# Tuning a nanobody against a PucR family regulator

The starting design is a 125-residue nanobody (VHH) with no reliably modelled way of sitting on its target, a PucR family transcriptional regulator from Nocardia. All structures and binding effects here are computed, not measured in experiments.

Target sequence, possibly a single domain: MEYTLARSGAARADLAAVLNPLDDQPQLAQTLELYLDTDFNQLATARALYVHRNTVTYRLSRIHELTGFDPASTAGAVQLAAARMARRIHSGHFTG

Starting nanobody: EVQLQASGGGFVQPGGSLRLSCAASGYTFSLYASGWFRQAPGKEREFVSAIYGWGRRSTYYADSVKGRFTISRDNSKNTVYLQMNSLRAEDTATYYCAPLVYLDPDPFSFRPLYWGQGTQVTVSS

Folding the sequences together gives this model.
């Protein structure tokens, strides 16, 4: 995996942006949330969504295409988990 | 087993307000979107409102209720709410809550997974 030049708040903003392509793809975003929450378990994710496992496999490949990180690999899944956390911190629920 | 207990319905005059609640069990509530649907006698069940599961990221409303209804949720109580203001006779229906999964990129493409009993709302002068 390629390292970025920044380790600052700007780097955190860039990491949060990894998930921007999923903003208009709520079925992919929900699938990623469940996948990360089930510890990268595709079958558990499929059960939670009430879809066939092949649907989850397809959606994970779409997430790979859109974000550049492969959820089915350990490195990709860790990066997507980090991006989700950075997105929650960056975009947060404004507290005013 | 999934259970959905909708409550808070009743009789109200036009212009009045009601707050519906739906307590959910038998699934991990925070990982699913939640929706409200309604069905008047002799009509098809129709979408009313939906809210994302985690962090209340997005809310959606049918055009007929925008500005009058507000959906919210409390994950610590496994409960989704619908605040209904400025009620009209056409809002008379049985209201149902359901956990949702998203289908395609259209933000209004939801698939409700389960139905409970619902709660009756009657708006009459």

Residues are numbered sequentially along each chain, not by an antibody scheme. Each mutant is built on and compared with the reference, the best design so far.

## p.Trp54His

What happens when CDR2's Trp54, with no dependable contacts, becomes a smaller histidine? Predicted binding is essentially unchanged, so the starting design remains the reference. His54 rests against target Glu33, to no evident benefit.

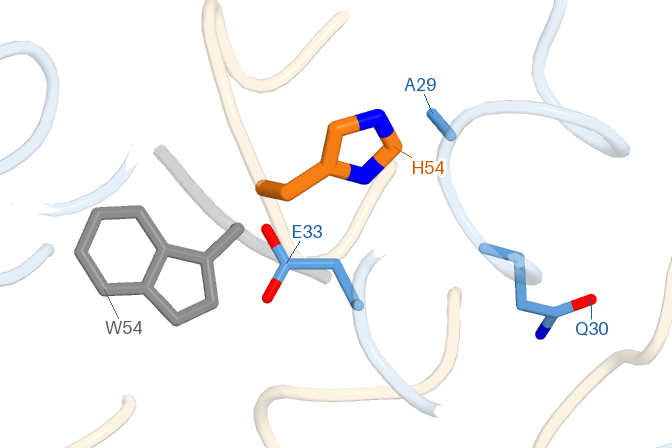
The p.Trp54His change, with the old binder overlaid on the new pose, shows the old side chain in gray, the new in orange, and target Ala29, Gln30 and Glu33 in blue. Throughout, dashed lines are the polar contacts of just the one model drawn; a bond that most other predictions lack is treated as absent in the text.

## p.Ala33Asn

Ala33 in CDR1 also has no known partner, so how does a polar asparagine fare? It is predicted to impair binding and is dropped. The nanobody's placement stays uncertain, leaving no contacts to explain why.

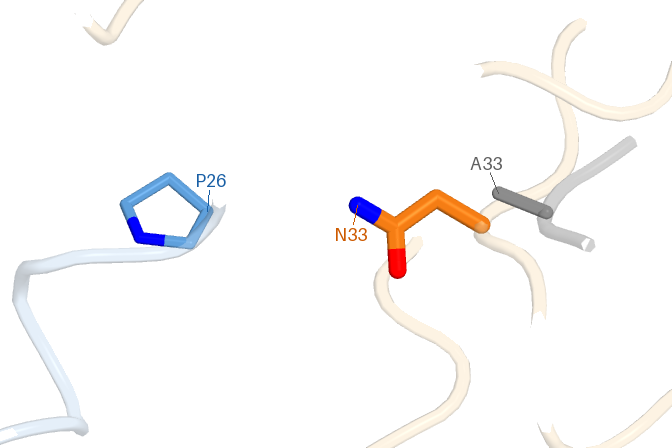
The p.Ala33Asn site is shown with target Pro26.

## p.Gly55Leu

What comes of putting leucine at CDR2's Gly55, whose contacts are likewise unsettled? Predicted affinity rises, and this mutant becomes the reference. Leu55 lies against target Arg87, perhaps giving a poorly seated nanobody a foothold.

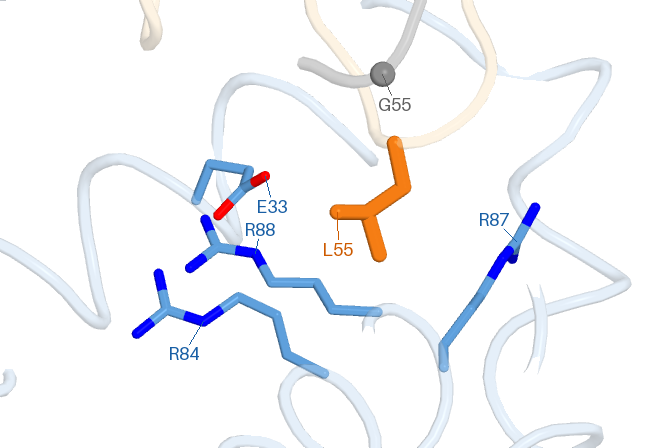
An overlay shows p.Gly55Leu with target Glu33, Arg84, Arg87 and Arg88.

## p.Pro105Asp

Pro105 in CDR3 sits against target Gln25 and Gln27. How does aspartate compare? It is predicted to strengthen binding and is carried forward. Asp105 still touches Gln25, and its backbone hydrogen-bonds to Gln27, plausibly because replacing proline frees the backbone and supplies an amide hydrogen. New hydrogen bonds also link binder Trp54 to target Glu33, and the binder's Leu55 backbone to target Arg87.

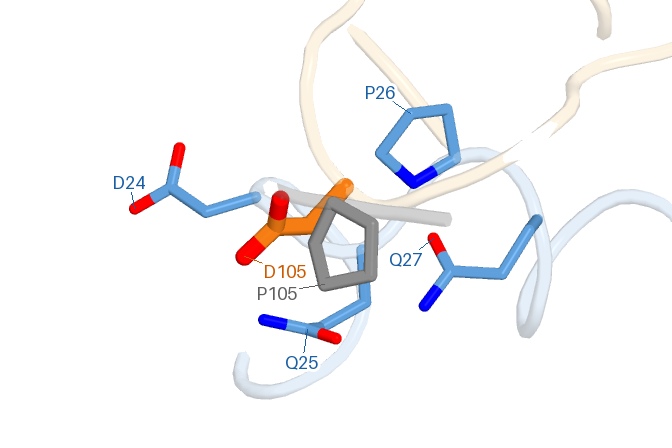
Target Asp24, Gln25, Pro26 and Gln27 accompany p.Pro105Asp.

## p.Ser58Arg

Ser58 in CDR2 makes no lasting contact with the target. What does arginine do there? Predicted binding is improved, giving a new reference. Arg58 meets target Asp23 and forms a salt bridge with Asp24, suggesting that its reach is useful. Binder Leu31 gains a backbone hydrogen bond to target Gln30, and binder Trp54 settles against Pro26 and Gln30, although the recently gained bonds to Glu33 and Arg87 disappear.

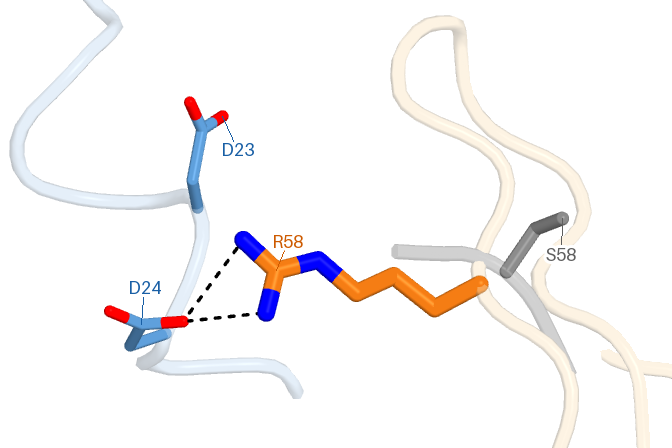
An overlay shows p.Ser58Arg with target Asp23 and Asp24.

## p.Tyr102Leu

CDR3's Tyr102 lies on target Pro26 and Gln27, with its backbone hydrogen-bonded to Gln30. What if leucine replaces it? Predicted affinity falls, so tyrosine stays. Leu102 keeps those contacts, but binder Trp54 leaves Pro26 while binder Leu55 gains partners. A flat ring may fit this surface better, though the contacts give no clear explanation.

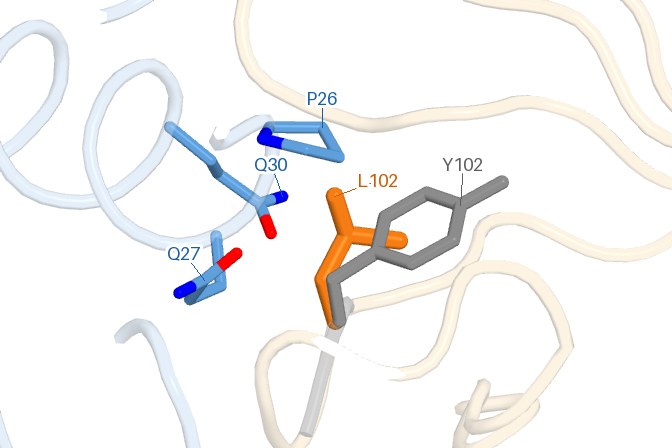
The p.Tyr102Leu change appears with target Pro26, Gln27 and Gln30.

## p.Tyr32Thr

How does threonine serve in place of CDR1's Tyr32, which leans on target Leu34? It is predicted to weaken binding greatly and is discarded. Thr32 only grazes target Gln30, the nanobody shifts, and binder Leu31 loses both its Gln30 hydrogen bond and its Leu34 contact. Tyrosine probably helps hold this loop in position.

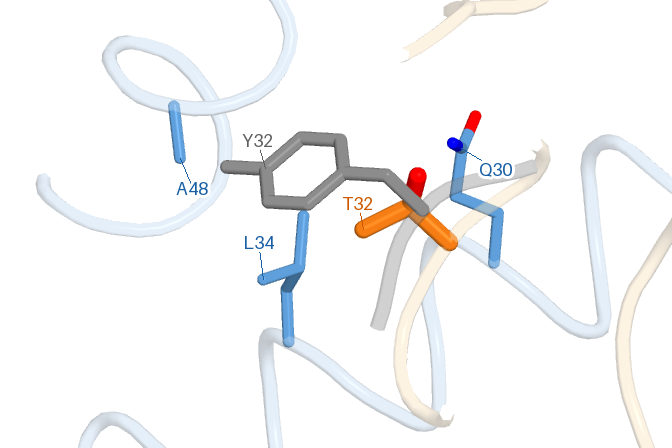
Target Gln30, Leu34 and Ala48 are drawn with p.Tyr32Thr.

## p.Asp104His

Asp104 in CDR3 just brushes target Pro26 and Gln27. What follows from a switch to histidine? Predicted binding is sharply reduced, and the reference stands. His104 touches the same residues as lightly, but binder Leu31 loses its hydrogen bond to target Gln30. The local contacts do not explain so large an effect.

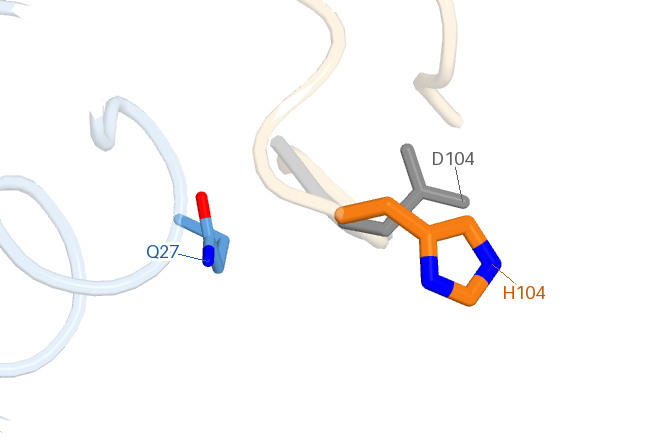
The p.Asp104His site is shown with target Gln27.

## p.Leu55Gly

Binder Leu55 now rests on target Arg87 and Arg88. What happens if it returns to glycine? The reversal is predicted to improve binding and becomes the reference. Gly55 scarcely meets Arg87, and binder Arg56 loses contact with target Asp23, neither of which explains the gain. Leucine may have helped the earlier pose, then become a hindrance once Asp105 and Arg58 were present.

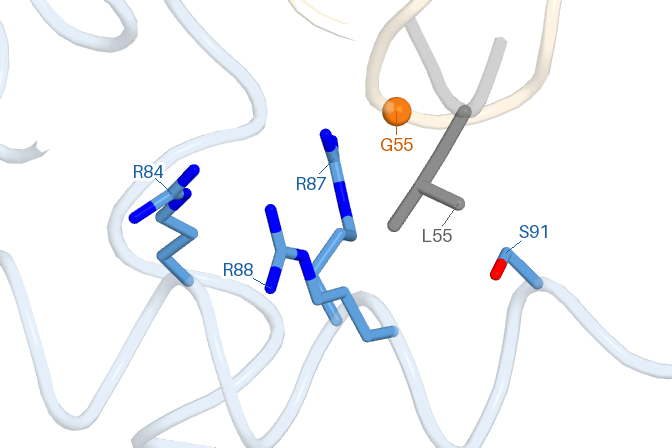
Target Arg84, Arg87, Arg88 and Ser91 accompany p.Leu55Gly.

## p.Arg57Gly

What is the effect of trimming CDR2's Arg57, which touches target Thr95, to glycine? Predicted affinity holds about level, and arginine is retained. Gly57 merely skims target Phe94, so the Thr95 contact seems to contribute little.

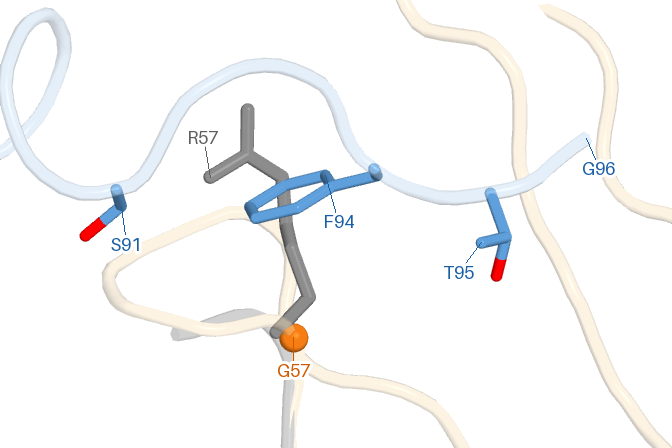
The p.Arg57Gly change appears with target Ser91, Phe94, Thr95 and Gly96.

## p.Arg58Lys

Binder Arg58 presses on target Asp23, hydrogen-bonds to its backbone and forms a salt bridge with Asp24. How does lysine compare? Predicted binding is about the same, and the reference keeps arginine. Lys58 preserves the hydrogen bond and salt bridge, as might be expected of another long, positive side chain.

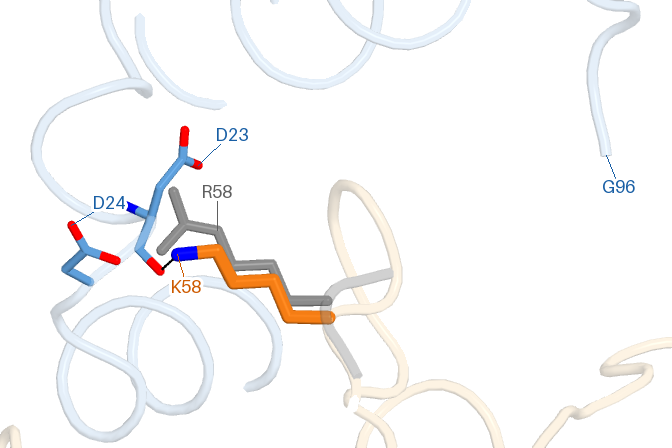
Target Asp23, Asp24 and Gly96 are drawn with p.Arg58Lys.

## p.Tyr52Gly

Tyr52 in CDR2 lies against target Pro26. What if it becomes glycine? Predicted affinity falls steeply, and the mutant is set aside. Gly52 has no stable partner, and binder Trp54 slips off target Pro26 and Gln30 onto Leu19. Aromatic rings often sit well on proline, and this one probably also supports Trp54.

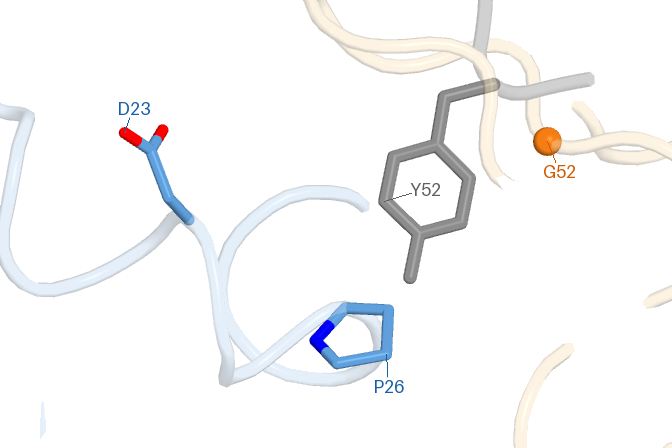
The p.Tyr52Gly site is shown with target Asp23 and Pro26.

## p.Tyr32Phe

In the current reference, binder Tyr32 hydrogen-bonds to the backbone of target Ala48. How does phenylalanine, the same ring without the hydroxyl, fare? It is predicted to impair binding severely, so tyrosine remains. Phe32 only brushes Ala48 and Gln30, and binder Leu31 again loses its bond to Gln30. Together with the threonine mutant, this suggests that the position needs a hydroxyl held at the end of a long ring.

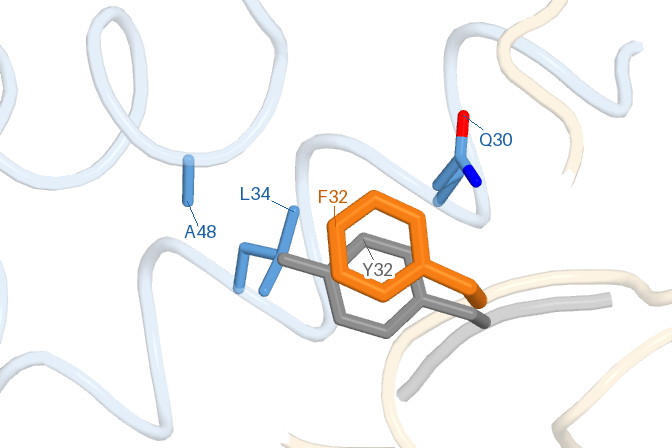
Target Gln30, Leu34 and Ala48 accompany p.Tyr32Phe.

## p.Asp104Pro

What does proline do in place of binder Asp104, still in faint contact with target Pro26 and Gln27? Predicted binding is greatly reduced, and aspartate is kept. The nanobody can no longer be placed with confidence. Since histidine is also costly, aspartate may help shape CDR3.

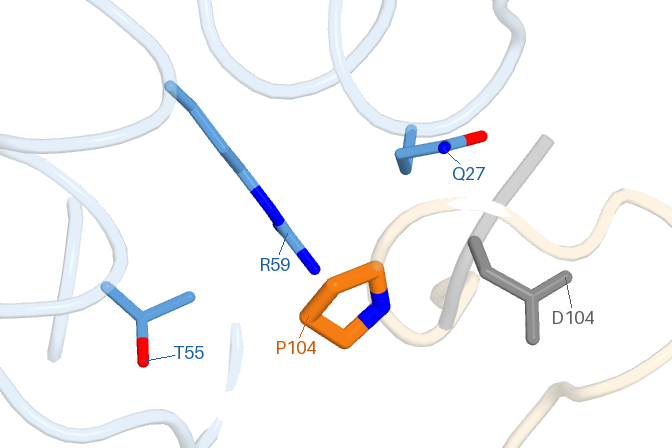
The p.Asp104Pro change appears with target Gln27, Thr55 and Arg59.

## p.Ile51Asn

Ile51 in CDR2 has no persistent target contact. What happens when it becomes asparagine? The change is predicted to weaken binding and is not adopted. Asn51 finds no partner either, while binder Trp54 trades target Pro26 and Gln30 for Leu19. The hydrophobic isoleucine likely braces the loop from within the nanobody.

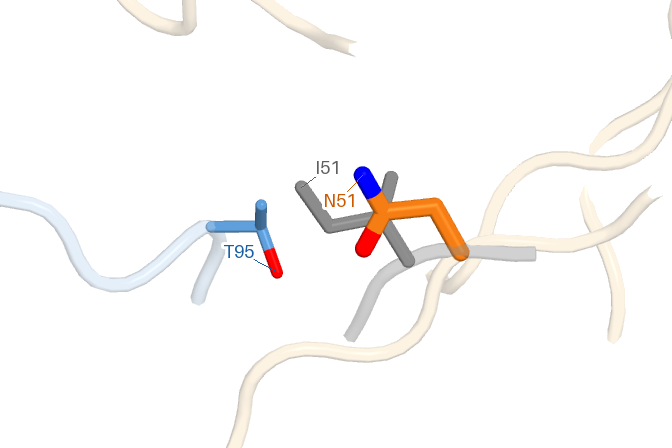
The p.Ile51Asn site is shown with target Thr95.

## p.Arg58His

How does histidine fare in place of binder Arg58, which engages target Asp23 and pairs with Asp24? Predicted affinity hardly moves, leaving the reference as it is. His58 rests on Asp23 without a salt bridge. Reaching Asp23, which arginine, lysine and histidine do and serine does not, may therefore matter more than charge.

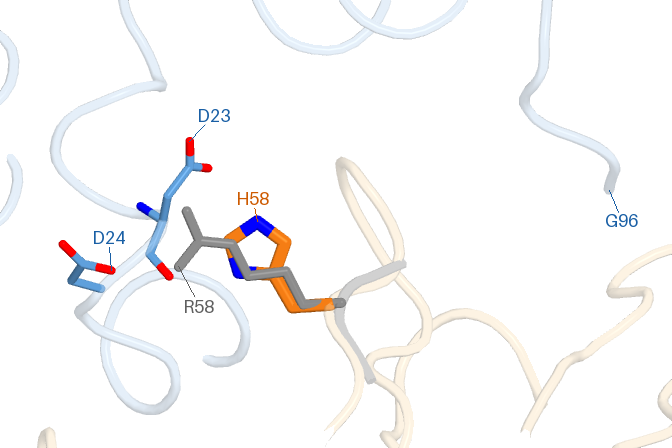
Target Asp23, Asp24 and Gly96 are drawn with p.Arg58His.

## The resulting design: p.Ser58Arg and p.Pro105Asp

The best design carries p.Ser58Arg and p.Pro105Asp, with position 55 back at glycine. Its predicted binding is far better than that of the start, and its interface is modelled with confidence.

Final nanobody: EVQLQASGGGFVQPGGSLRLSCAASGYTFSLYASGWFRQAPGKEREFVSAIYGWGRRRTYYADSVKGRFTISRDNSKNTVYLQMNSLRAEDTATYYCAPLVYLDDDPFSFRPLYWGQGTQVTVSS

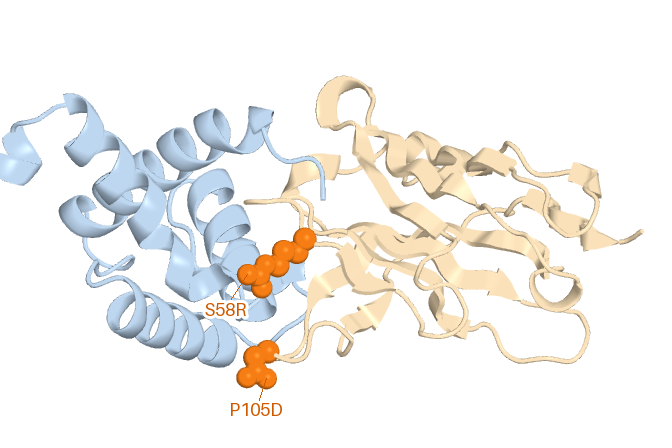
The whole complex shows the target in pale blue and the binder in pale orange, with the side chains from p.Ser58Arg and p.Pro105Asp as orange spheres.

## What this target wants from a binder

The predictions favor a binder centred on the target helix bearing Pro26, Gln27 and Gln30. The backbones of binder Leu31, Leu100 and Tyr102 hydrogen-bond to Gln30, and that of Asp105 to Gln27, while binder Tyr52, Trp54 and Tyr102 gather around Pro26. CDR3 also reaches target Leu49, Tyr50 and Arg59, through positions that no mutant tests.

On the binder, the favored side chains are aromatic at 52 and 102, tyrosine with its hydroxyl at 32, aspartate at 104 and 105, and hydrophobic isoleucine at 51. Position 58 appears to need enough length to reach target Asp23, with arginine, lysine and histidine serving about equally. Position 57 tolerates glycine, and 55 prefers it to leucine once Arg58 and Asp105 are in place.

The predictions argue against shrinking the tyrosines at 32, 52 and 102, placing proline at 104 or 105, or disturbing the bond between binder Leu31 and target Gln30. They also warn against treating binder Ile51 and Asp104 as free to change simply because they make little or no contact with the target.